# Shaping a nanobody interface on a Methylobacterium nitrate reductase

A cysteine just beyond the target's last helix marked the binding site, surrounded by leucines, exposed backbone and several charged side chains. The target was a nitrate reductase from Methylobacterium, possibly a single domain of it. All structures and binding outcomes described here were predicted by computation, and none was measured.

Target sequence: MFHSLKALRARANAQAASRKDLTERTRRILALAEEDALSVNEIACADPGCPDVETVILLMLAGRPTRAVKIAKPMETVTEADILEAACGTEPR

Starting nanobody: QLQLVESGGGLVQAGGSMRLSCAASRNIIKYYVGWHRQAPGKQRELVAKIRSDVTIYADSVKGRFTISRDNTKNTVYLQMNSLKVEDTAVYYCAAGTLYSDDTYWGQGTQVTVSS

The predicted pose of the binder on its target:
Amino acid sequence: MFHSLKALRARANAQAASRKDLTERTRRILALAEEDALSVNEIACADPGCPDVETVILLMLAGRPTRAVKIAKPMETVTEADILEAACGTEPR
Amino acid sequence: QLQLVESGGGLVQAGGSMRLSCAASRNIIKYYVGWHRQAPGKQRELVAKIRSDVTIYADSVKGRFTISRDNTKNTVYLQMNSLKVEDTAVYYCAAGTLYSDDTYWGQGTQVTVSS
């Protein structure tokens, strides 16, 4: 179960790169304004059939309540279609 | 406020093709736009949705239907191929944004697939 320090750094760098890439793609796909904020994180997923982690995008749109967009995939595997489906998938109530 | 008008529906034989159009009253670049359908006695269901160049499809239509948009004409299309009798429904165009709970709907266009 031991990892070299080099392996741990590579994993952290890959995680940071994935977060940055997904943040930029999400801003582009959703056409977020400059004043809008978002946060991209991986969290543990305990549901049956769920992978070990899932991606959560918090959308902090000006004038709107903060919204959590959940995608049952690690960040590195999230596609643009996943973002569209999760963020723009349900009709307003 | 956005107005949407569907066109292109009608009667078609199973296995045939048809293209629906959804004309918007103004620029739709900031909207996600989708096609929904409602068969008699069923709830309205999503068929396809597009935002920019990203698309999603219901499993029942993947590989047979293609959604596209032409921003210069403020129009979204649904190309329907290999049509089946179960595709018979009223097809609605809908649009929304992340910044409002409002969804704009067209009046619908009937698609009838005969065997």

Residues are numbered sequentially along each chain, not by an antibody scheme. Every mutation was made in the nanobody, and each variant was compared with the baseline, the best design up to that point.

## CDR2 and the target's helices

The first variant carried phenylalanine in place of Thr55, which only grazed target Ala81 and Leu84. Predicted affinity decreased, and the mutation was dropped. The complex could not be modelled with confidence, so no contacts were available to explain the loss.

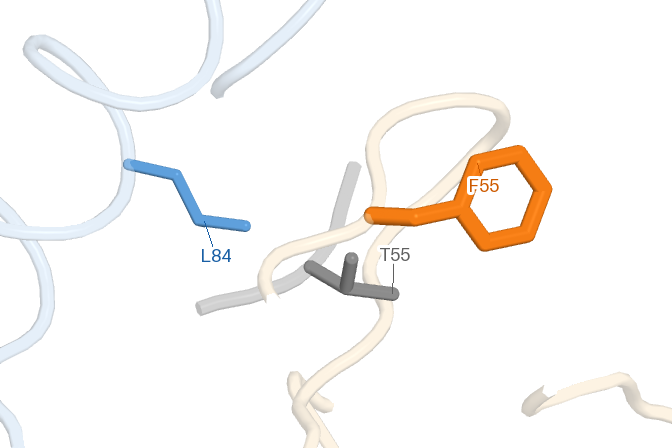
Phenylalanine (orange) in place of Thr55 (gray), with target Leu84 (blue). In every panel, a dashed line is a polar contact in that particular model; some don't hold up in repeat predictions, and the text doesn't count them.

Next came tyrosine in place of Ile56, which rested against target Ala81 and Glu85. This variant was expected to be a weaker binder and was set aside. No reliable binding pose emerged, although a large ring may simply have fitted poorly against the helix.

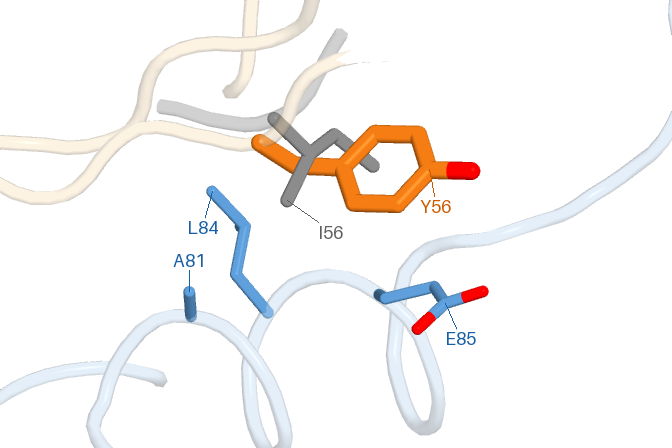
Tyrosine in place of Ile56, with target Ala81, Leu84 and Glu85.

Threonine was tried in place of Ser52, which lightly brushed target Ile29. Predicted affinity increased, and the variant became the baseline. Thr52 packed against Ile29 and hydrogen-bonded to its backbone. The extra methyl group probably added nonpolar contact while helping to orient the hydroxyl.

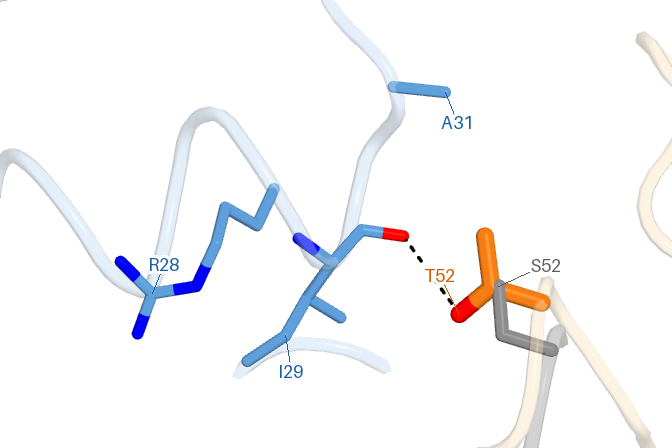
Threonine in place of Ser52, with target Arg28, Ile29 and Ala31.

Valine was then put in place of Arg51, which hydrogen-bonded to the target's Leu30 backbone and lay against its Leu84. The mutation was predicted to be advantageous and was carried forward. Val51 kept only the Leu84 contact, while nanobody Leu98 gained one with target Leu61. This leucine-rich patch may have preferred a nonpolar side chain to a charge.

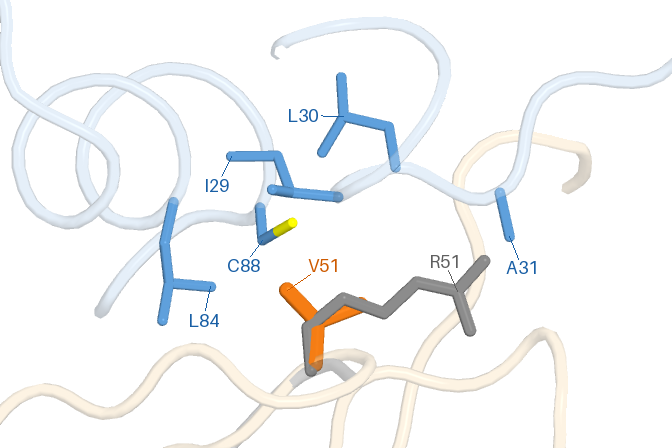
Valine in place of Arg51, with target Leu30, Leu84 and Cys88.

## The CDR loops around the rim

One variant combined arginine in place of Lys30, methionine in place of Val51 and serine in place of Thr55. Lys30 had no lasting partner, Val51 touched target Leu84, and Thr55 skimmed target Ala81 and Leu84. Expected to be a stronger binder, it became the baseline. Arg30 reached target Ala33, Met51 met target Leu30, and Ser55 grazed Leu84, which nanobody Lys49 no longer packed against. The new packing may have helped, but no single mutation could be credited.

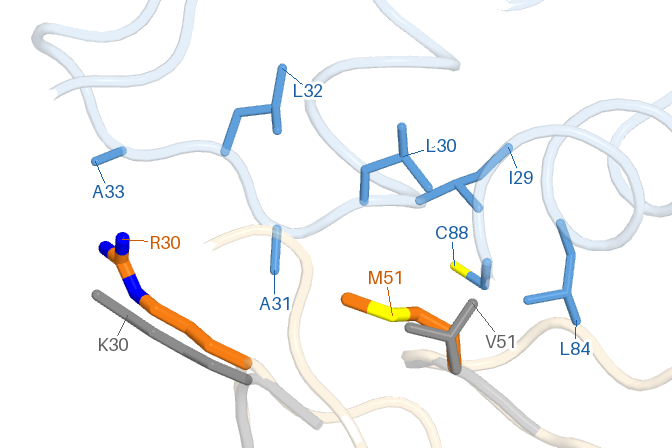
Methionine in place of Val51 and arginine in place of Lys30, with target Leu30, Ala33 and Leu84.

Lysine was restored in place of Arg30, the CDR1 residue lying on target Ala33. Predicted affinity hardly moved, and the baseline kept arginine. Lysine only brushed target Ala31 and Ala33, suggesting that the preceding gain owed more to position 51, position 55 or both.

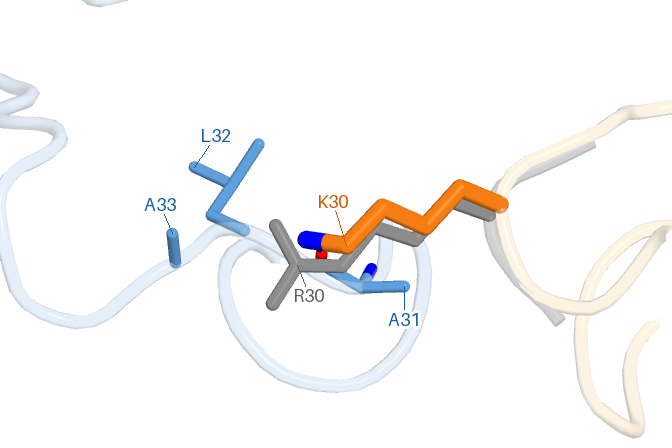
Lysine in place of Arg30, with target Ala31, Leu32 and Ala33.

In CDR3, aspartate went in place of Ser100, which scarcely reached target Arg64. The mutation was predicted to be tolerated but was not kept. Despite its opposite charge, Asp100 formed no salt bridge with Arg64, perhaps explaining the lack of benefit. Nanobody Met51 gained contact with target Leu84, while nanobody Thr103 lost its packing against target Pro92.

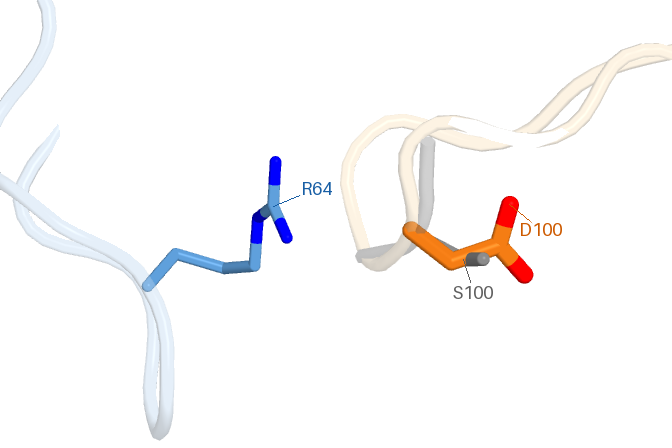
Aspartate in place of Ser100, with target Arg64.

Another variant had methionine in place of Thr52, phenylalanine in place of Ile56 and glutamine in place of Ser100. On the target, the old residues had respectively hydrogen-bonded to Ile29, covered Ala81, Leu84 and Glu85, and grazed Arg64. The combination was predicted to be damaging and was discarded. Met52 touched Ile29 without the hydrogen bond, Phe56 retained only Glu85, and Gln100 stayed peripheral. Either loss could have mattered, though contacts also shifted elsewhere.

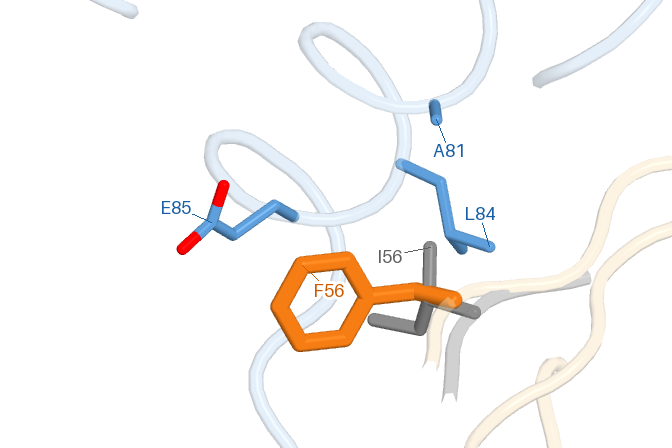
Phenylalanine in place of Ile56, with target Ala81, Leu84 and Glu85.

Valine in place of Ile56 shortened the side chain lying across target Ala81, Leu84 and Glu85. Predicted affinity was essentially unchanged, so isoleucine stayed. Valine preserved those contacts, suggesting that a smaller aliphatic group sufficed. Nanobody Tyr32 gained contacts with target Gly89 and Thr90, while Thr103 again left target Pro92.

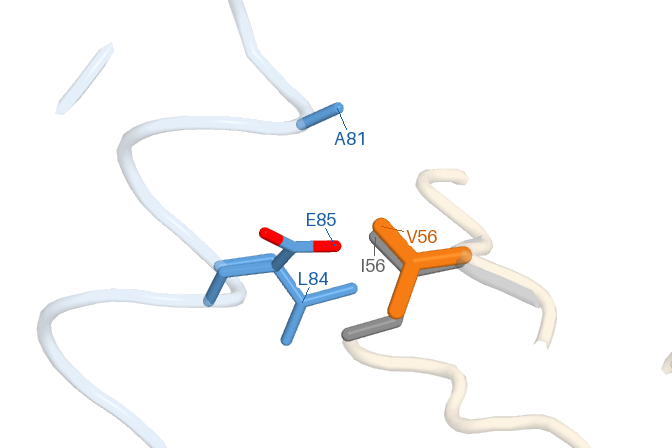
Valine in place of Ile56, with target Ala81, Leu84 and Glu85.

Arginine in place of Met51 was combined with phenylalanine in place of Thr52 and glutamate in place of Asp101. Met51 had touched target Leu30, Thr52 had bonded to target Ile29, and Asp101 had paired with target Arg64 while touching target Arg93. Predicted affinity decreased sharply, and the baseline stood. Glu101 kept the salt bridge, Phe52 merely packed against Ile29, and Arg51 now bonded to the Ile29 backbone. Returning a charge beside target Leu84 and replacing threonine with a ring were both plausible causes.

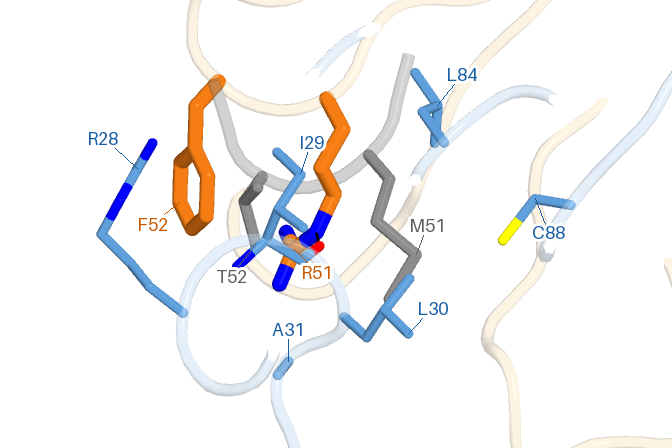
Arginine in place of Met51 and phenylalanine in place of Thr52, with target Ile29, Leu30 and Leu84.

## CDR3 and the target's loops

Valine in place of Thr103 altered a residue that lay against target Pro92 and hydrogen-bonded to the target's Arg93 backbone. The variant was expected to bind about equally well and was not adopted. Val103 made no persistent contact, while nanobody Lys49 and Met51 both gained packing against target Leu84. The hold on the target's tail was probably dispensable.

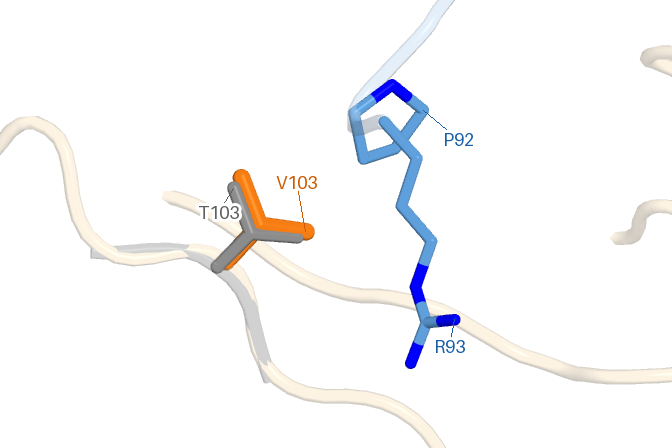
Valine in place of Thr103, with target Pro92 and Arg93.

The next variant carried valine in place of Met51, histidine in place of Ile56 and tryptophan in place of Leu98. On the target, Met51 had touched Leu30, Ile56 had covered Ala81, Leu84 and Glu85, and Leu98 had bridged Leu30 and Leu61. It was expected to be a much weaker binder and was dropped. Val51 touched Leu30 and Leu84, and His56 kept only Glu85. Trp98 lost Leu61 but reached target Leu32, Ala87 and Cys88, with hydrogen bonds to target Leu30 and Arg67. Nanobody Lys49 lost its bond to Cys88. The new rings may have disturbed the fit despite these added contacts, although their effects were not separated.

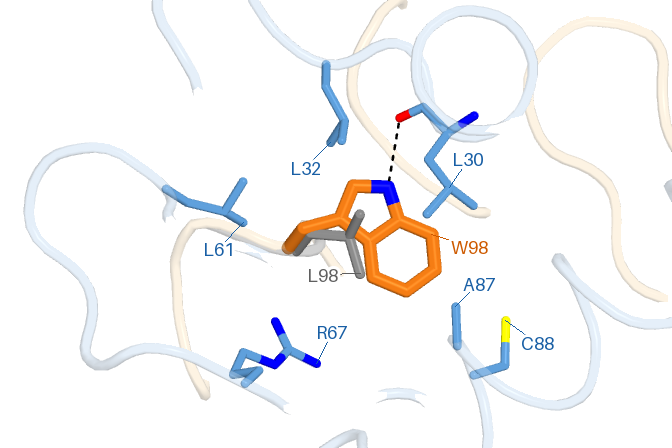
Tryptophan in place of Leu98, with target Leu30, Leu32, Leu61 and Cys88.

Leucine in place of Arg30 accompanied valine in place of Tyr99 and tryptophan in place of Asp101. Arg30 had touched target Ala33, and Asp101 had paired with target Arg64. Tyr99 had hydrogen-bonded to the target's Asp36 and Ala33 backbone while resting on its Leu61. The set was predicted to be severely damaging and was rejected. Leu30 grazed target Ala31, Val99 packed against Leu61 and Arg64, and Trp101 found no stable partner. Losing the hydrogen bonds and salt bridge together was the likely cost.

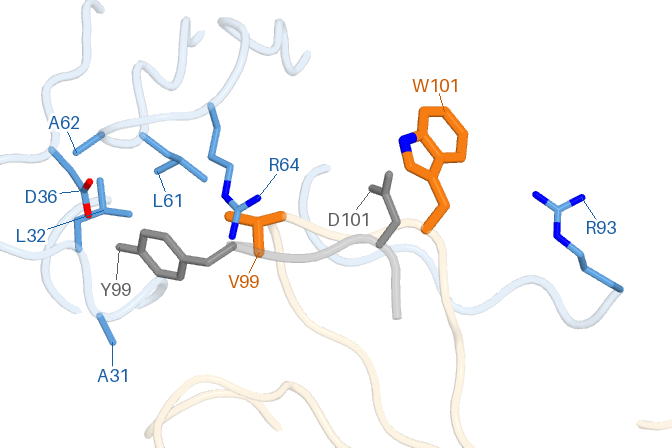
Valine in place of Tyr99 and tryptophan in place of Asp101, with target Asp36, Leu61 and Arg64.

Tryptophan alone was then tested in place of Tyr99, the partner of target Ala33, Asp36 and Leu61. Predicted affinity held steady, and tyrosine remained. Trp99 lost the Ala33 bond but still bonded to Asp36, touched Leu61 and added target Leu32. Nanobody Arg30 left Ala33 for target Ala31 and Asp36. Either ring, each bearing a hydrogen-bond donor, apparently served here.

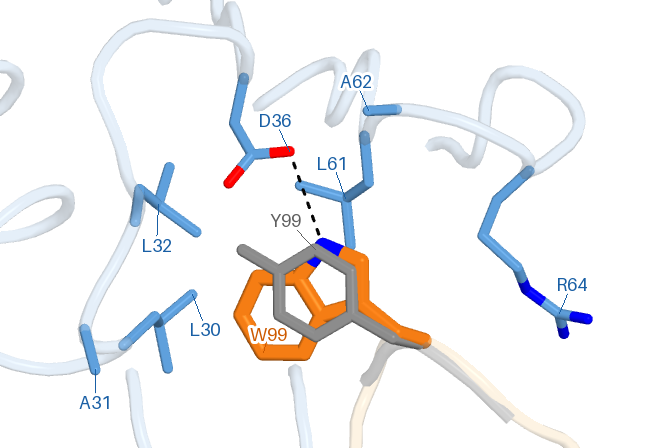
Tryptophan in place of Tyr99, with target Leu32, Asp36 and Leu61.

## Polar and nonpolar contacts along CDR2

Valine in place of Arg30 came with glycine in place of Thr52 and glutamine in place of Asp53. Arg30 had touched target Ala33, Thr52 had bonded to target Ile29, and Asp53 had formed a salt bridge with target Arg28 while near the target's like-charged Glu80. Predicted affinity decreased, leaving the baseline in place. Val30 only skimmed target Ala31, and neither Gly52 nor Gln53 held a contact. The lost CDR2 interactions probably contributed, in unknown shares.

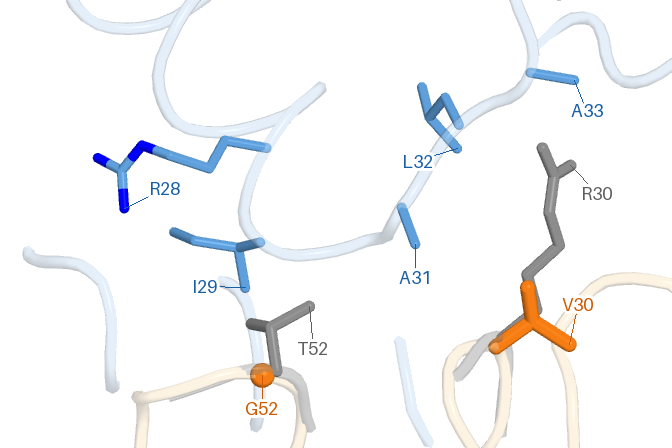
Glycine in place of Thr52 and valine in place of Arg30, with target Arg28, Ile29, Ala31 and Ala33.

Leucine in place of Ile56 changed the branching against target Ala81, Leu84 and Glu85. This was predicted to be tolerated, though it was not retained. Leu56 kept the latter two contacts, and nanobody Lys49 gained one with Leu84. The helix again seemed to accept an aliphatic side chain of similar size.

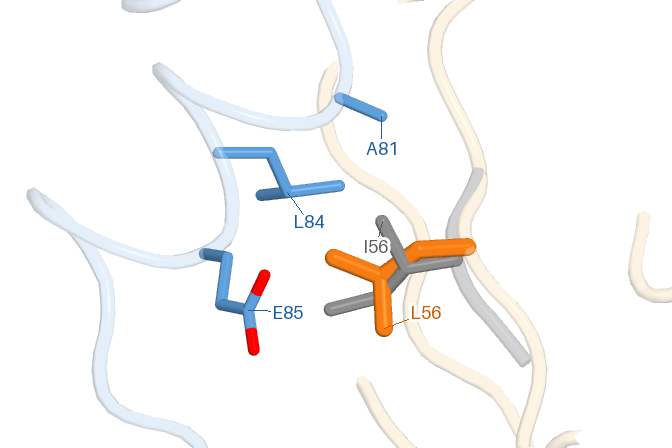
Leucine in place of Ile56, with target Ala81, Leu84 and Glu85.

Threonine was put in place of Lys49, which hydrogen-bonded to the backbone of target Cys88 and Gly89. Little changed in predicted affinity, and lysine stayed. Thr49 lost those bonds and only brushed target Leu84, which nanobody Met51 now packed against. The bonds may have been worth little, or the new packing may have compensated.

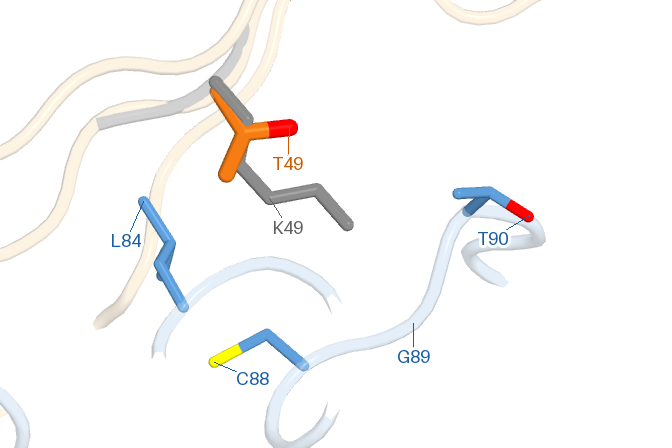
Threonine in place of Lys49, with target Leu84, Cys88 and Gly89.

## The whole interface

The best design carried arginine in place of Lys30, methionine in place of Arg51, threonine in place of Ser52 and serine in place of Thr55. Its interface was modelled with confidence, and it was expected to be a much stronger binder than the starting nanobody.

Final nanobody: QLQLVESGGGLVQAGGSMRLSCAASRNIIRYYVGWHRQAPGKQRELVAKIMTDVSIYADSVKGRFTISRDNTKNTVYLQMNSLKVEDTAVYYCAAGTLYSDDTYWGQGTQVTVSS

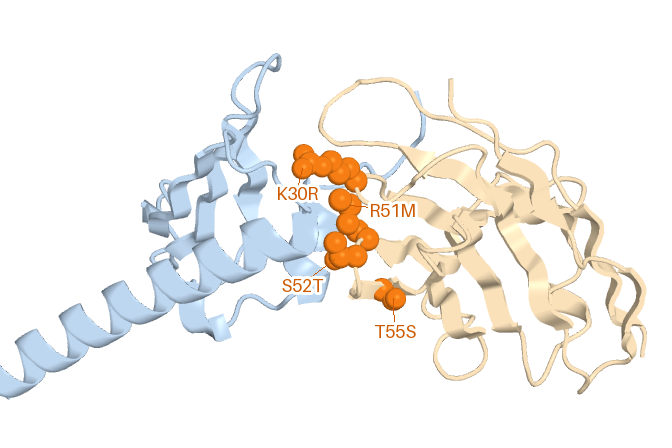
The final complex, with the target pale blue, the nanobody pale orange and side chains that differ from the start as orange spheres.

In the nanobody's CDR2, the predictions favored a nonpolar residue at 51 beside target Leu30 and Leu84, threonine at 52 to engage target Ile29 and its backbone, and isoleucine, valine or leucine at 56 against the last helix. In CDR3, on evidence mostly from combined mutations, they favored leucine at 98 between target Leu30 and Leu61, an aromatic hydrogen-bond donor at 99 for target Asp36, and an acidic residue at 101 for target Arg64. Nanobody positions 30, 49, 100 and 103 each tolerated the single mutation tried there.

The predictions argued against phenylalanine at 55, tyrosine at 56 and arginine at 51. They also disfavored combinations that removed Thr52, put rings at both 56 and 98, or stripped the polar contacts from 99 and 101.